# Side-chain swaps in a nanobody against a Bacillales protein

The target was a copper amine oxidase N-terminal domain-containing protein from Bacillales.

Target sequence: MKKKYWVGIIVAMFLLGNATGAWAGSAWKEVKALFNPSLKVELNGQEIDGVKALQYNGSLYLPAKSVSDYFGLNSKLVFDNKANKLIIGGPMYVHLYDKDTANFFQIVINGNWRPSVMTDNRNLYSNYYMGVDFRLESEKGLSLDEYVKQALKNAFEYVKVNKQTNTKVAGAEAQVIDYETSDTVGKLVFIQKDSSFATLLFFVDRTRYQDKDLKEYDKIISSFNIK

Starting nanobody, numbered sequentially rather than by an antibody scheme: QVQLQESGGGLEQAGDSLRLSCAASGLTGGPEYSGWFRQAPGKEREFVAYINQNDGRTYYTNSVKGRFTISRDNAKNTVYLQMNSLKPEDTAVYYCARNEYRGLPGLPESYQYWGQGTQVTVSS

Co-folded model of the target and the binder:
Amino acid sequence: MKKKYWVGIIVAMFLLGNATGAWAGSAWKEVKALFNPSLKVELNGQEIDGVKALQYNGSLYLPAKSVSDYFGLNSKLVFDNKANKLIIGGPMYVHLYDKDTANFFQIVINGNWRPSVMTDNRNLYSNYYMGVDFRLESEKGLSLDEYVKQALKNAFEYVKVNKQTNTKVAGAEAQVIDYETSDTVGKLVFIQKDSSFATLLFFVDRTRYQDKDLKEYDKIISSFNIK
Amino acid sequence: QVQLQESGGGLEQAGDSLRLSCAASGLTGGPEYSGWFRQAPGKEREFVAYINQNDGRTYYTNSVKGRFTISRDNAKNTVYLQMNSLKPEDTAVYYCARNEYRGLPGLPESYQYWGQGTQVTVSS
């Protein structure tokens, strides 16, 4: 299937409220753009009022706030004038609570990921090629080693373990497993606090991953917090 | 809403071939993976094979590699397991499964939809 598109670029730079003074002293430059007052904007089958498009240099431009609001990007739109940076959206905080131990576990993930599973003991978030499956179980009388062995019992032929390391995450005992399958590269992180066992299953499509995606895993692991 | 129906099980002799089918009904987003699992009496359910529904990549557990082939017919919304050179240790109830999100497709916990199972018995 061929995709034909000219609407792949969404950039709008209008921030109302202080334009006169900021304009005089800023890096903003005037350009000529075309405005069509009769243009209708339809998103997912619904006409959206109040969205004005500009045509400039062969491209269509839409207001960033309209796009952010419609696509649910948390509507955070911040222009940092000192850094000359536009910030859209933000990171997402994901929590699991173990009612048996009263432990509260948190990670901070990429705000562009979307949920596929959300239950009392499982949160799976991903984009089109990578993600994290965050799970929580309570098991009395198990060591971390025993829990990890049980959790992987049916996976050994399917999952190739490249490295298994004992460490600490948020001050708790943990095991980090570097793994791969025929179509996935990732990490499994098992964390024990009391009788709570938190699992982070990181996965990336083998054909699409890049070094920066591995850094995303490390960032999420570093964000793990027990409250 | 998604329903999976296995068919094609039966009694075979060692060395024979058998083809299982898994027809899906119900309307959801496209599946990410389809898989076959099996459970012998008194044992836990184990992974057999999966197929990536987006690009057709496949994987097989070692005991069936070279003998079994998973395939798909997306027009019929059906997944197949071709089982050649059957052995008595292949005797089990065979289950098909589907998921609609990324995960580890060799793990049964990664699947949200399951069929009822079809019995395959291989005599020596």

All structures were predicted, and each swap's effect on binding was computed rather than measured.

## Tyr50 to Thr

The first variant replaced the binder's Tyr50, in CDR2, with Thr. The starting design, which served as the reference, could not be placed reliably on the target, so the tyrosine had no assignable partners. The variant scored below it. Its placement was just as uncertain, leaving no contacts to explain the drop.

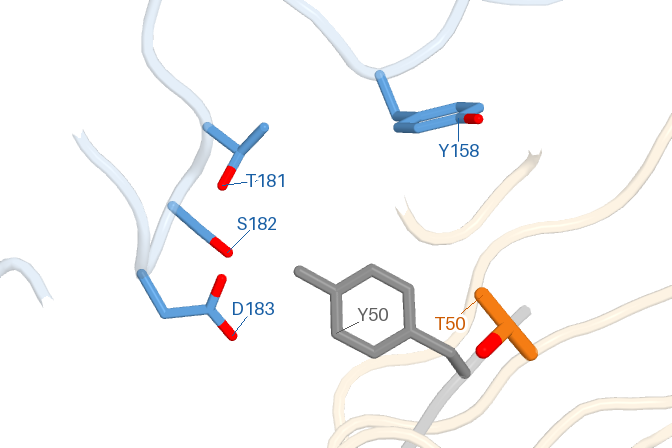
Tyr50 to Thr near target Tyr158, Thr181, Ser182 and Asp183, with the old side chain gray, the new one orange and target residues blue. Throughout, dashed lines are the polar contacts of just the one model drawn; only those that persist from model to model count as bonds in the text.

## Arg102 to Tyr

In CDR3, the binder's Arg102, also without known partners, became Tyr. This scored below the reference. The docking remained unsettled, so a cost from losing the positive charge was only a guess.

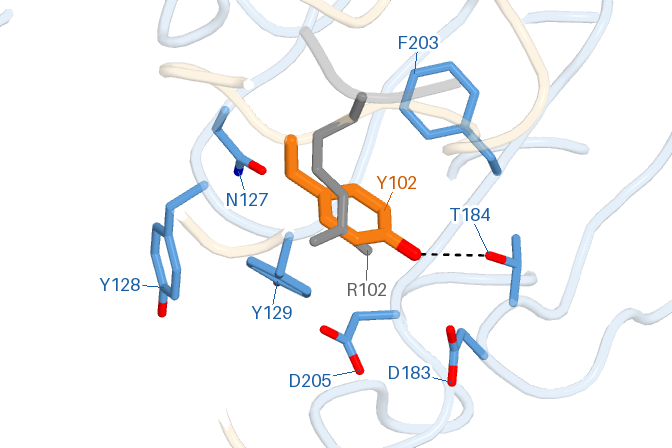
Arg102 to Tyr, with target Tyr128, Asp183, Phe203 and Asp205 among the residues drawn.

## Arg57 to Ser

The binder's Arg57, in CDR2 and with no dependable contacts, was cut back to Ser. The result fell below the reference. No trustworthy pose emerged to show whether length or charge was missed.

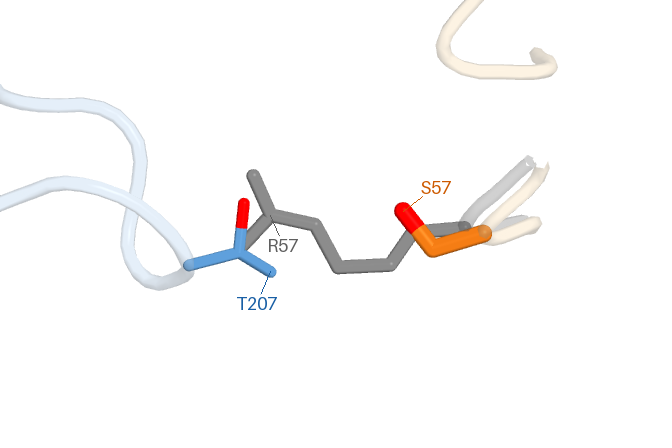
Arg57 to Ser near target Thr207, with the old binder overlaid on the new pose.

## Arg57 to Tyr

The same arginine was next exchanged for Tyr, which is bulky but neutral. This variant also scored below the reference, again without a settled pose. Since neither a small nor a large neutral residue served, the charge may have mattered.

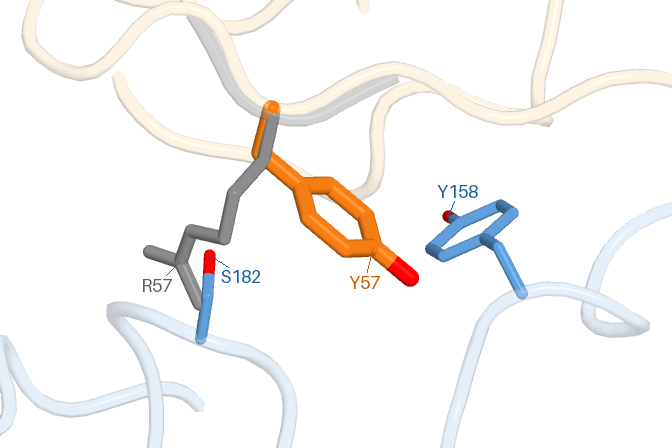
Arg57 to Tyr near target Tyr158 and Ser182, with the old binder overlaid on the new pose.

## Tyr101 to Asp

Asp replaced the binder's Tyr101, a CDR3 residue whose partners were still undefined. The swap scored below the reference. Trading a ring for a small acid removes much nonpolar surface, but the model was too uncertain to confirm that as the cause.

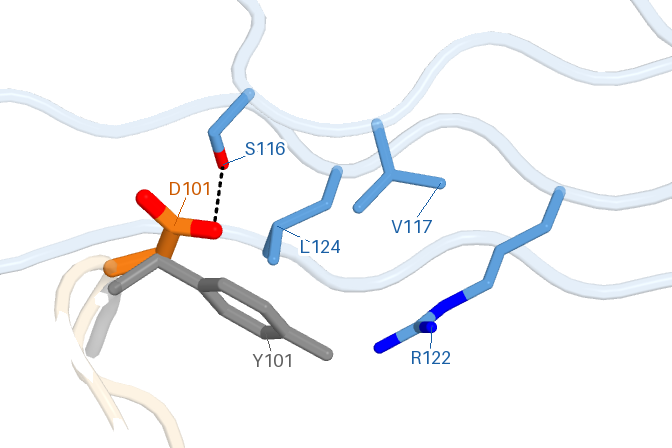
Tyr101 to Asp beside target Ser116, Val117, Arg122 and Leu124.

## Glu100 to Thr

The binder's Glu100, in CDR3 and likewise without assignable contacts, became Thr. This variant scored above the reference and took its place. The complex now had an interpretable pose, yet Thr100 made no persistent contact with the target. The benefit was presumably indirect, perhaps through the loop's shape or the removal of a negative charge.

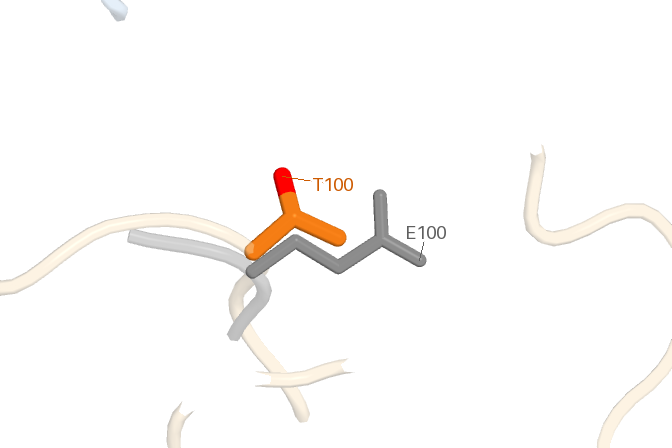
Glu100 to Thr, with no target residue near enough to draw.

## Ser110 to Tyr

With Thr100 in place, the binder's Ser110 in CDR3, which only grazed target Arg135, was enlarged to Tyr. It scored above the reference and was carried forward. The tyrosine lay against target Leu124 and Asp133, both on strands, and hydrogen-bonded to Asp133. It probably suited this mixed patch by offering a ring to the leucine and a polar group to the acid, across a gap too wide for serine.

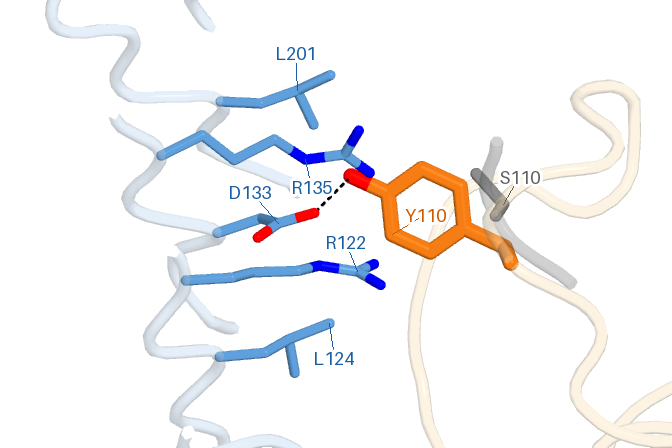
Ser110 to Tyr among target Arg122, Leu124, Asp133, Arg135 and Leu201.

## Gly30 to Ser

In CDR1, the binder's Gly30 had no lasting contact with the target and was changed to Ser. The variant scored about level with the reference and was not kept. Ser30 stayed clear of the target too, which likely explained the indifference. Binder Arg102 no longer sat close to the like charge of target Arg208, but that brought no evident gain.

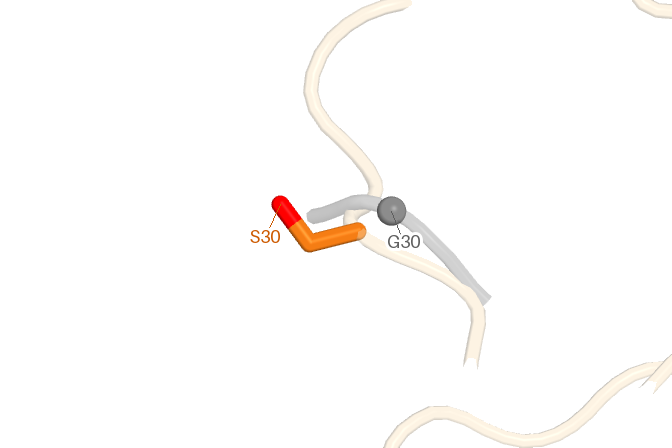
Gly30 to Ser, with no target residue within drawing range.

## Gly103 to Leu

The binder's Gly103, in CDR3, brushed target Phe203 and was swapped for Leu. The variant came in below the reference. Leu103 did settle against Phe203, as did binder Leu104, while binder Tyr110 reached target Leu201. However, binder Arg102 lost its own contact with Phe203, and both it and binder Arg57 lost their salt bridges to target Asp205. The added bulk seemed to displace interactions worth more than those it made.

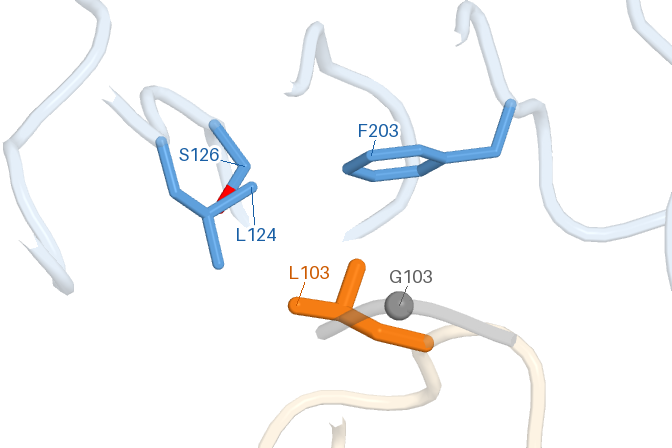
Gly103 to Leu beside target Leu124, Ser126 and Phe203.

## Gly106 to Val

Further along CDR3, the binder's Gly106 hydrogen-bonded through its backbone to target Tyr158, a helix residue. With Val there, the design scored below the reference. The valine rested on Tyr158, but the backbone bond was gone. Binder Phe47 gained contact with that ring as binder Tyr50 lost it, and binder Arg57 lost a salt bridge to target Asp183. A new salt bridge from binder Glu44 to target Lys153 did not compensate. Glycine probably allowed a close approach that a side chain obstructed.

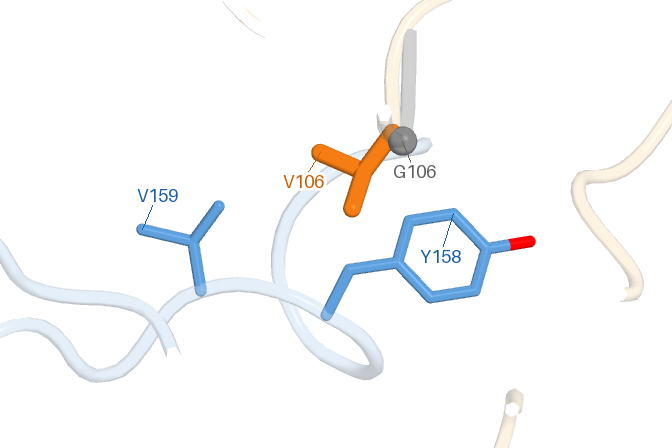
Gly106 to Val beside target Tyr158 and Val159.

## Pro105 to Gly

The binder's Pro105, in CDR3, made only glancing contact with target Tyr158 and Asp183, and was replaced by Gly. This put the variant below the reference. Gly105 formed a backbone hydrogen bond to Tyr158, and binder Tyr50 bonded to that residue while losing its bond to target Ser182. Binder Arg57 lost its bridge to Asp183, and binder Tyr59 its bond to the backbone of target Glu157. Proline's rigidity may have held the loop in a shape that supported these CDR2 contacts.

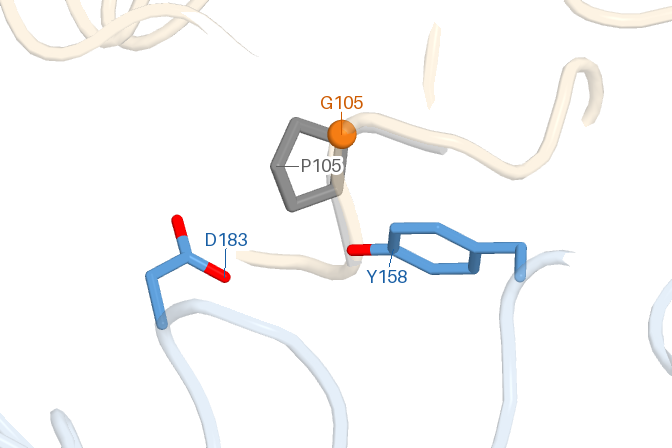
Pro105 to Gly beside target Tyr158 and Asp183.

## Tyr59 to His

In CDR2, the binder's Tyr59 leaned on target Tyr158 and Ser182 and hydrogen-bonded to the backbone of target Glu157. Its replacement by His scored far below the reference. Histidine kept only the Tyr158 contact. Binder Tyr50 also came away from target Tyr158 and Asp183, and binder Arg57 touched Asp183 without forming its salt bridge. The shorter ring apparently could not match the reach of tyrosine's hydroxyl or brace its neighbours.

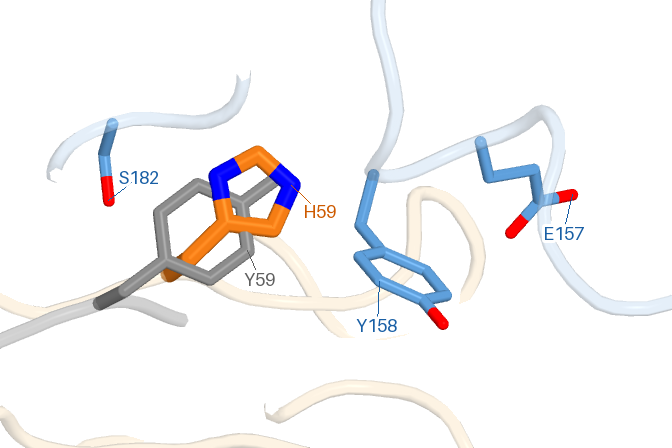
Tyr59 to His beside target Glu157, Tyr158 and Ser182.

## Tyr50 to Val

The binder's Tyr50, which in this reference lay against target Tyr158 and Asp183 and hydrogen-bonded to Ser182 and Asp183, became Val. The variant landed far below the reference. Val50 made no consistent target contact, and the pose shifted. Binder Arg57 lost its bridges to target Asp183 and Asp205, while binder Asp55 ended up near the like-charged Asp183. Together with the earlier Thr swap, this suggested that a short, branched side chain could not supply the reach and hydrogen bonding needed here.

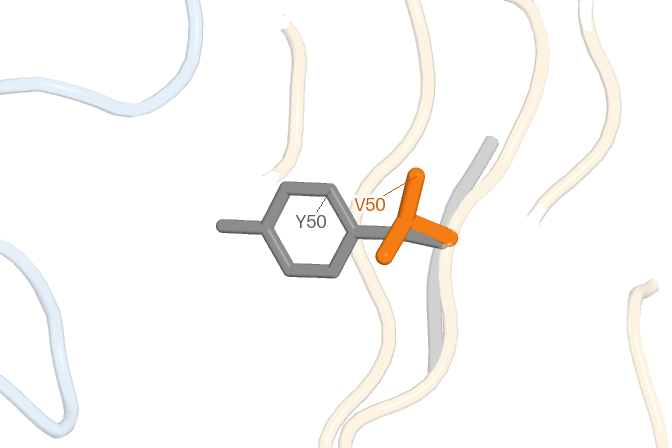
Tyr50 to Val, with the old binder overlaid on the new pose and no target residue near enough to draw.

## Glu109 to Asp

The binder's Glu109, in CDR3, lay along target Arg135, formed a salt bridge with it, and hydrogen-bonded through its backbone to target Arg122. It was shortened to Asp. The variant scored above the reference and replaced it. Asp109 made the same interactions, so the contacts did not explain the gain. Possibly the shorter acid gave up less freedom in forming the bridge.

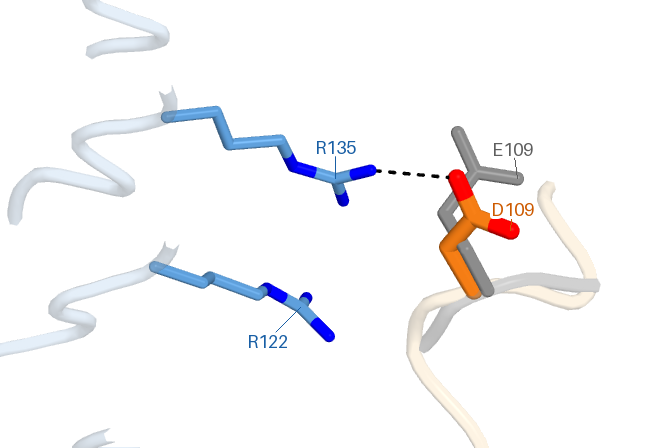
Glu109 to Asp beside target Arg122 and Arg135.

## Tyr101 to Val

On the design now carrying Thr100, Asp109 and Tyr110, Val replaced binder Tyr101, which covered target Ser116, Val117 and Leu124. The two scored about the same, and the reference stayed. Val101 still met Ser116 and Leu124 but not Val117, and binder Arg102 lost its bridge to target Asp205. Given the earlier drop with Asp, this site seemed to need nonpolar surface more than a ring as such.

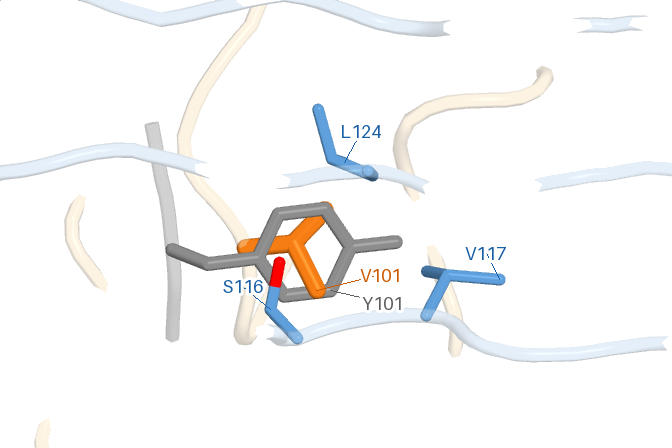
Tyr101 to Val beside target Ser116, Val117 and Leu124.

## Gly103 to Leu with Asp109 present

Leu was tried again at binder Gly103, which now lightly touched target Thr184 and Phe203. This time the variant scored far below the reference. As before, the leucine took up contact with Phe203, binder Arg102 lost it, and binder Arg57 lost its bridge to target Asp205. Binder Asn62 also lost a hydrogen bond to target Glu157. The repeated pattern suggested there was no room for leucine without disturbing the arginines.

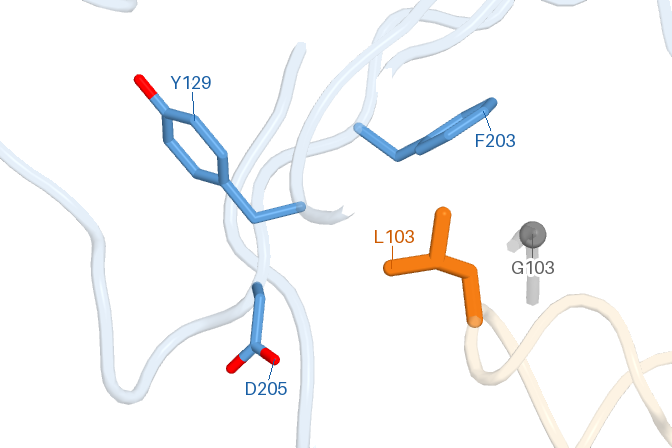
Gly103 to Leu beside target Tyr129, Phe203 and Asp205.

## Gly106 to Phe

The binder's Gly106, still bonded through its backbone to target Tyr158, was exchanged for Phe. The design scored below the reference. The ring spread over target Tyr158, Val159 and Thr181, but the backbone bond disappeared. Binder Tyr50 and Leu104 both lost contact with Tyr158, and Leu104 also left target Tyr179. As with Val, the new side chain probably crowded out better-placed neighbours.

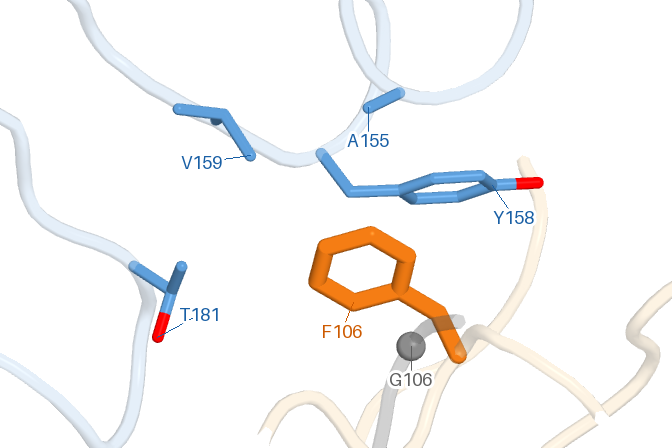
Gly106 to Phe among target Ala155, Tyr158, Val159 and Thr181.

## The best design and what this target wanted

The best design combined Glu100 to Thr, Glu109 to Asp and Ser110 to Tyr. It scored far above the start, although its predicted interface was only moderately confident.

Final sequence: QVQLQESGGGLEQAGDSLRLSCAASGLTGGPEYSGWFRQAPGKEREFVAYINQNDGRTYYTNSVKGRFTISRDNAKNTVYLQMNSLKPEDTAVYYCARNTYRGLPGLPDYYQYWGQGTQVTVSS

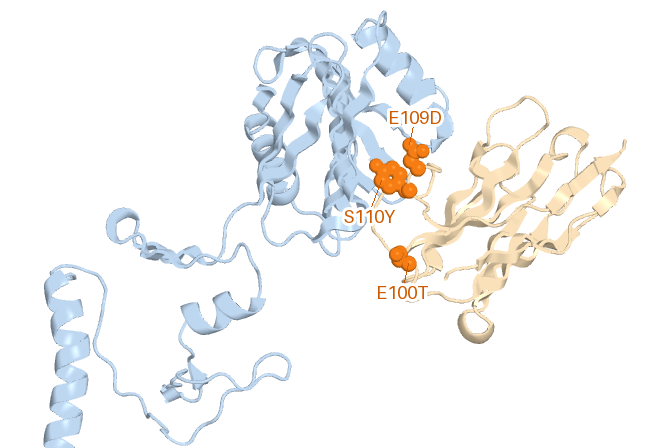
The whole final complex, with the target pale blue, the binder pale orange and the side chains that differ from the start as orange spheres.

The predictions favored a binder that surrounded target Tyr158 with Tyr50, Tyr59, Leu104 and Leu107. Both tyrosines appeared to need their length and hydrogen bonding, binder Tyr50 for target Ser182 and Asp183, and binder Tyr59 for the backbone of target Glu157. The binder's framework Thr61 and Asn62 also bonded to Glu157, though neither was varied.

On the target's strands, the models favored matched chemistry: binder Arg57 and Arg102 facing target Asp205, binder Asp109 against target Arg135, binder Tyr110 across target Leu124 and Asp133, and nonpolar surface at binder position 101. Away from direct contact, Thr was preferred to Glu at binder position 100.

The predictions argued against shortening binder Tyr50 or Tyr59, neutralizing either arginine, putting an acid at position 101, loosening Pro105, or adding bulk at Gly103 or Gly106. At those glycines, new hydrophobic contact repeatedly came at the expense of existing hydrogen bonds or salt bridges.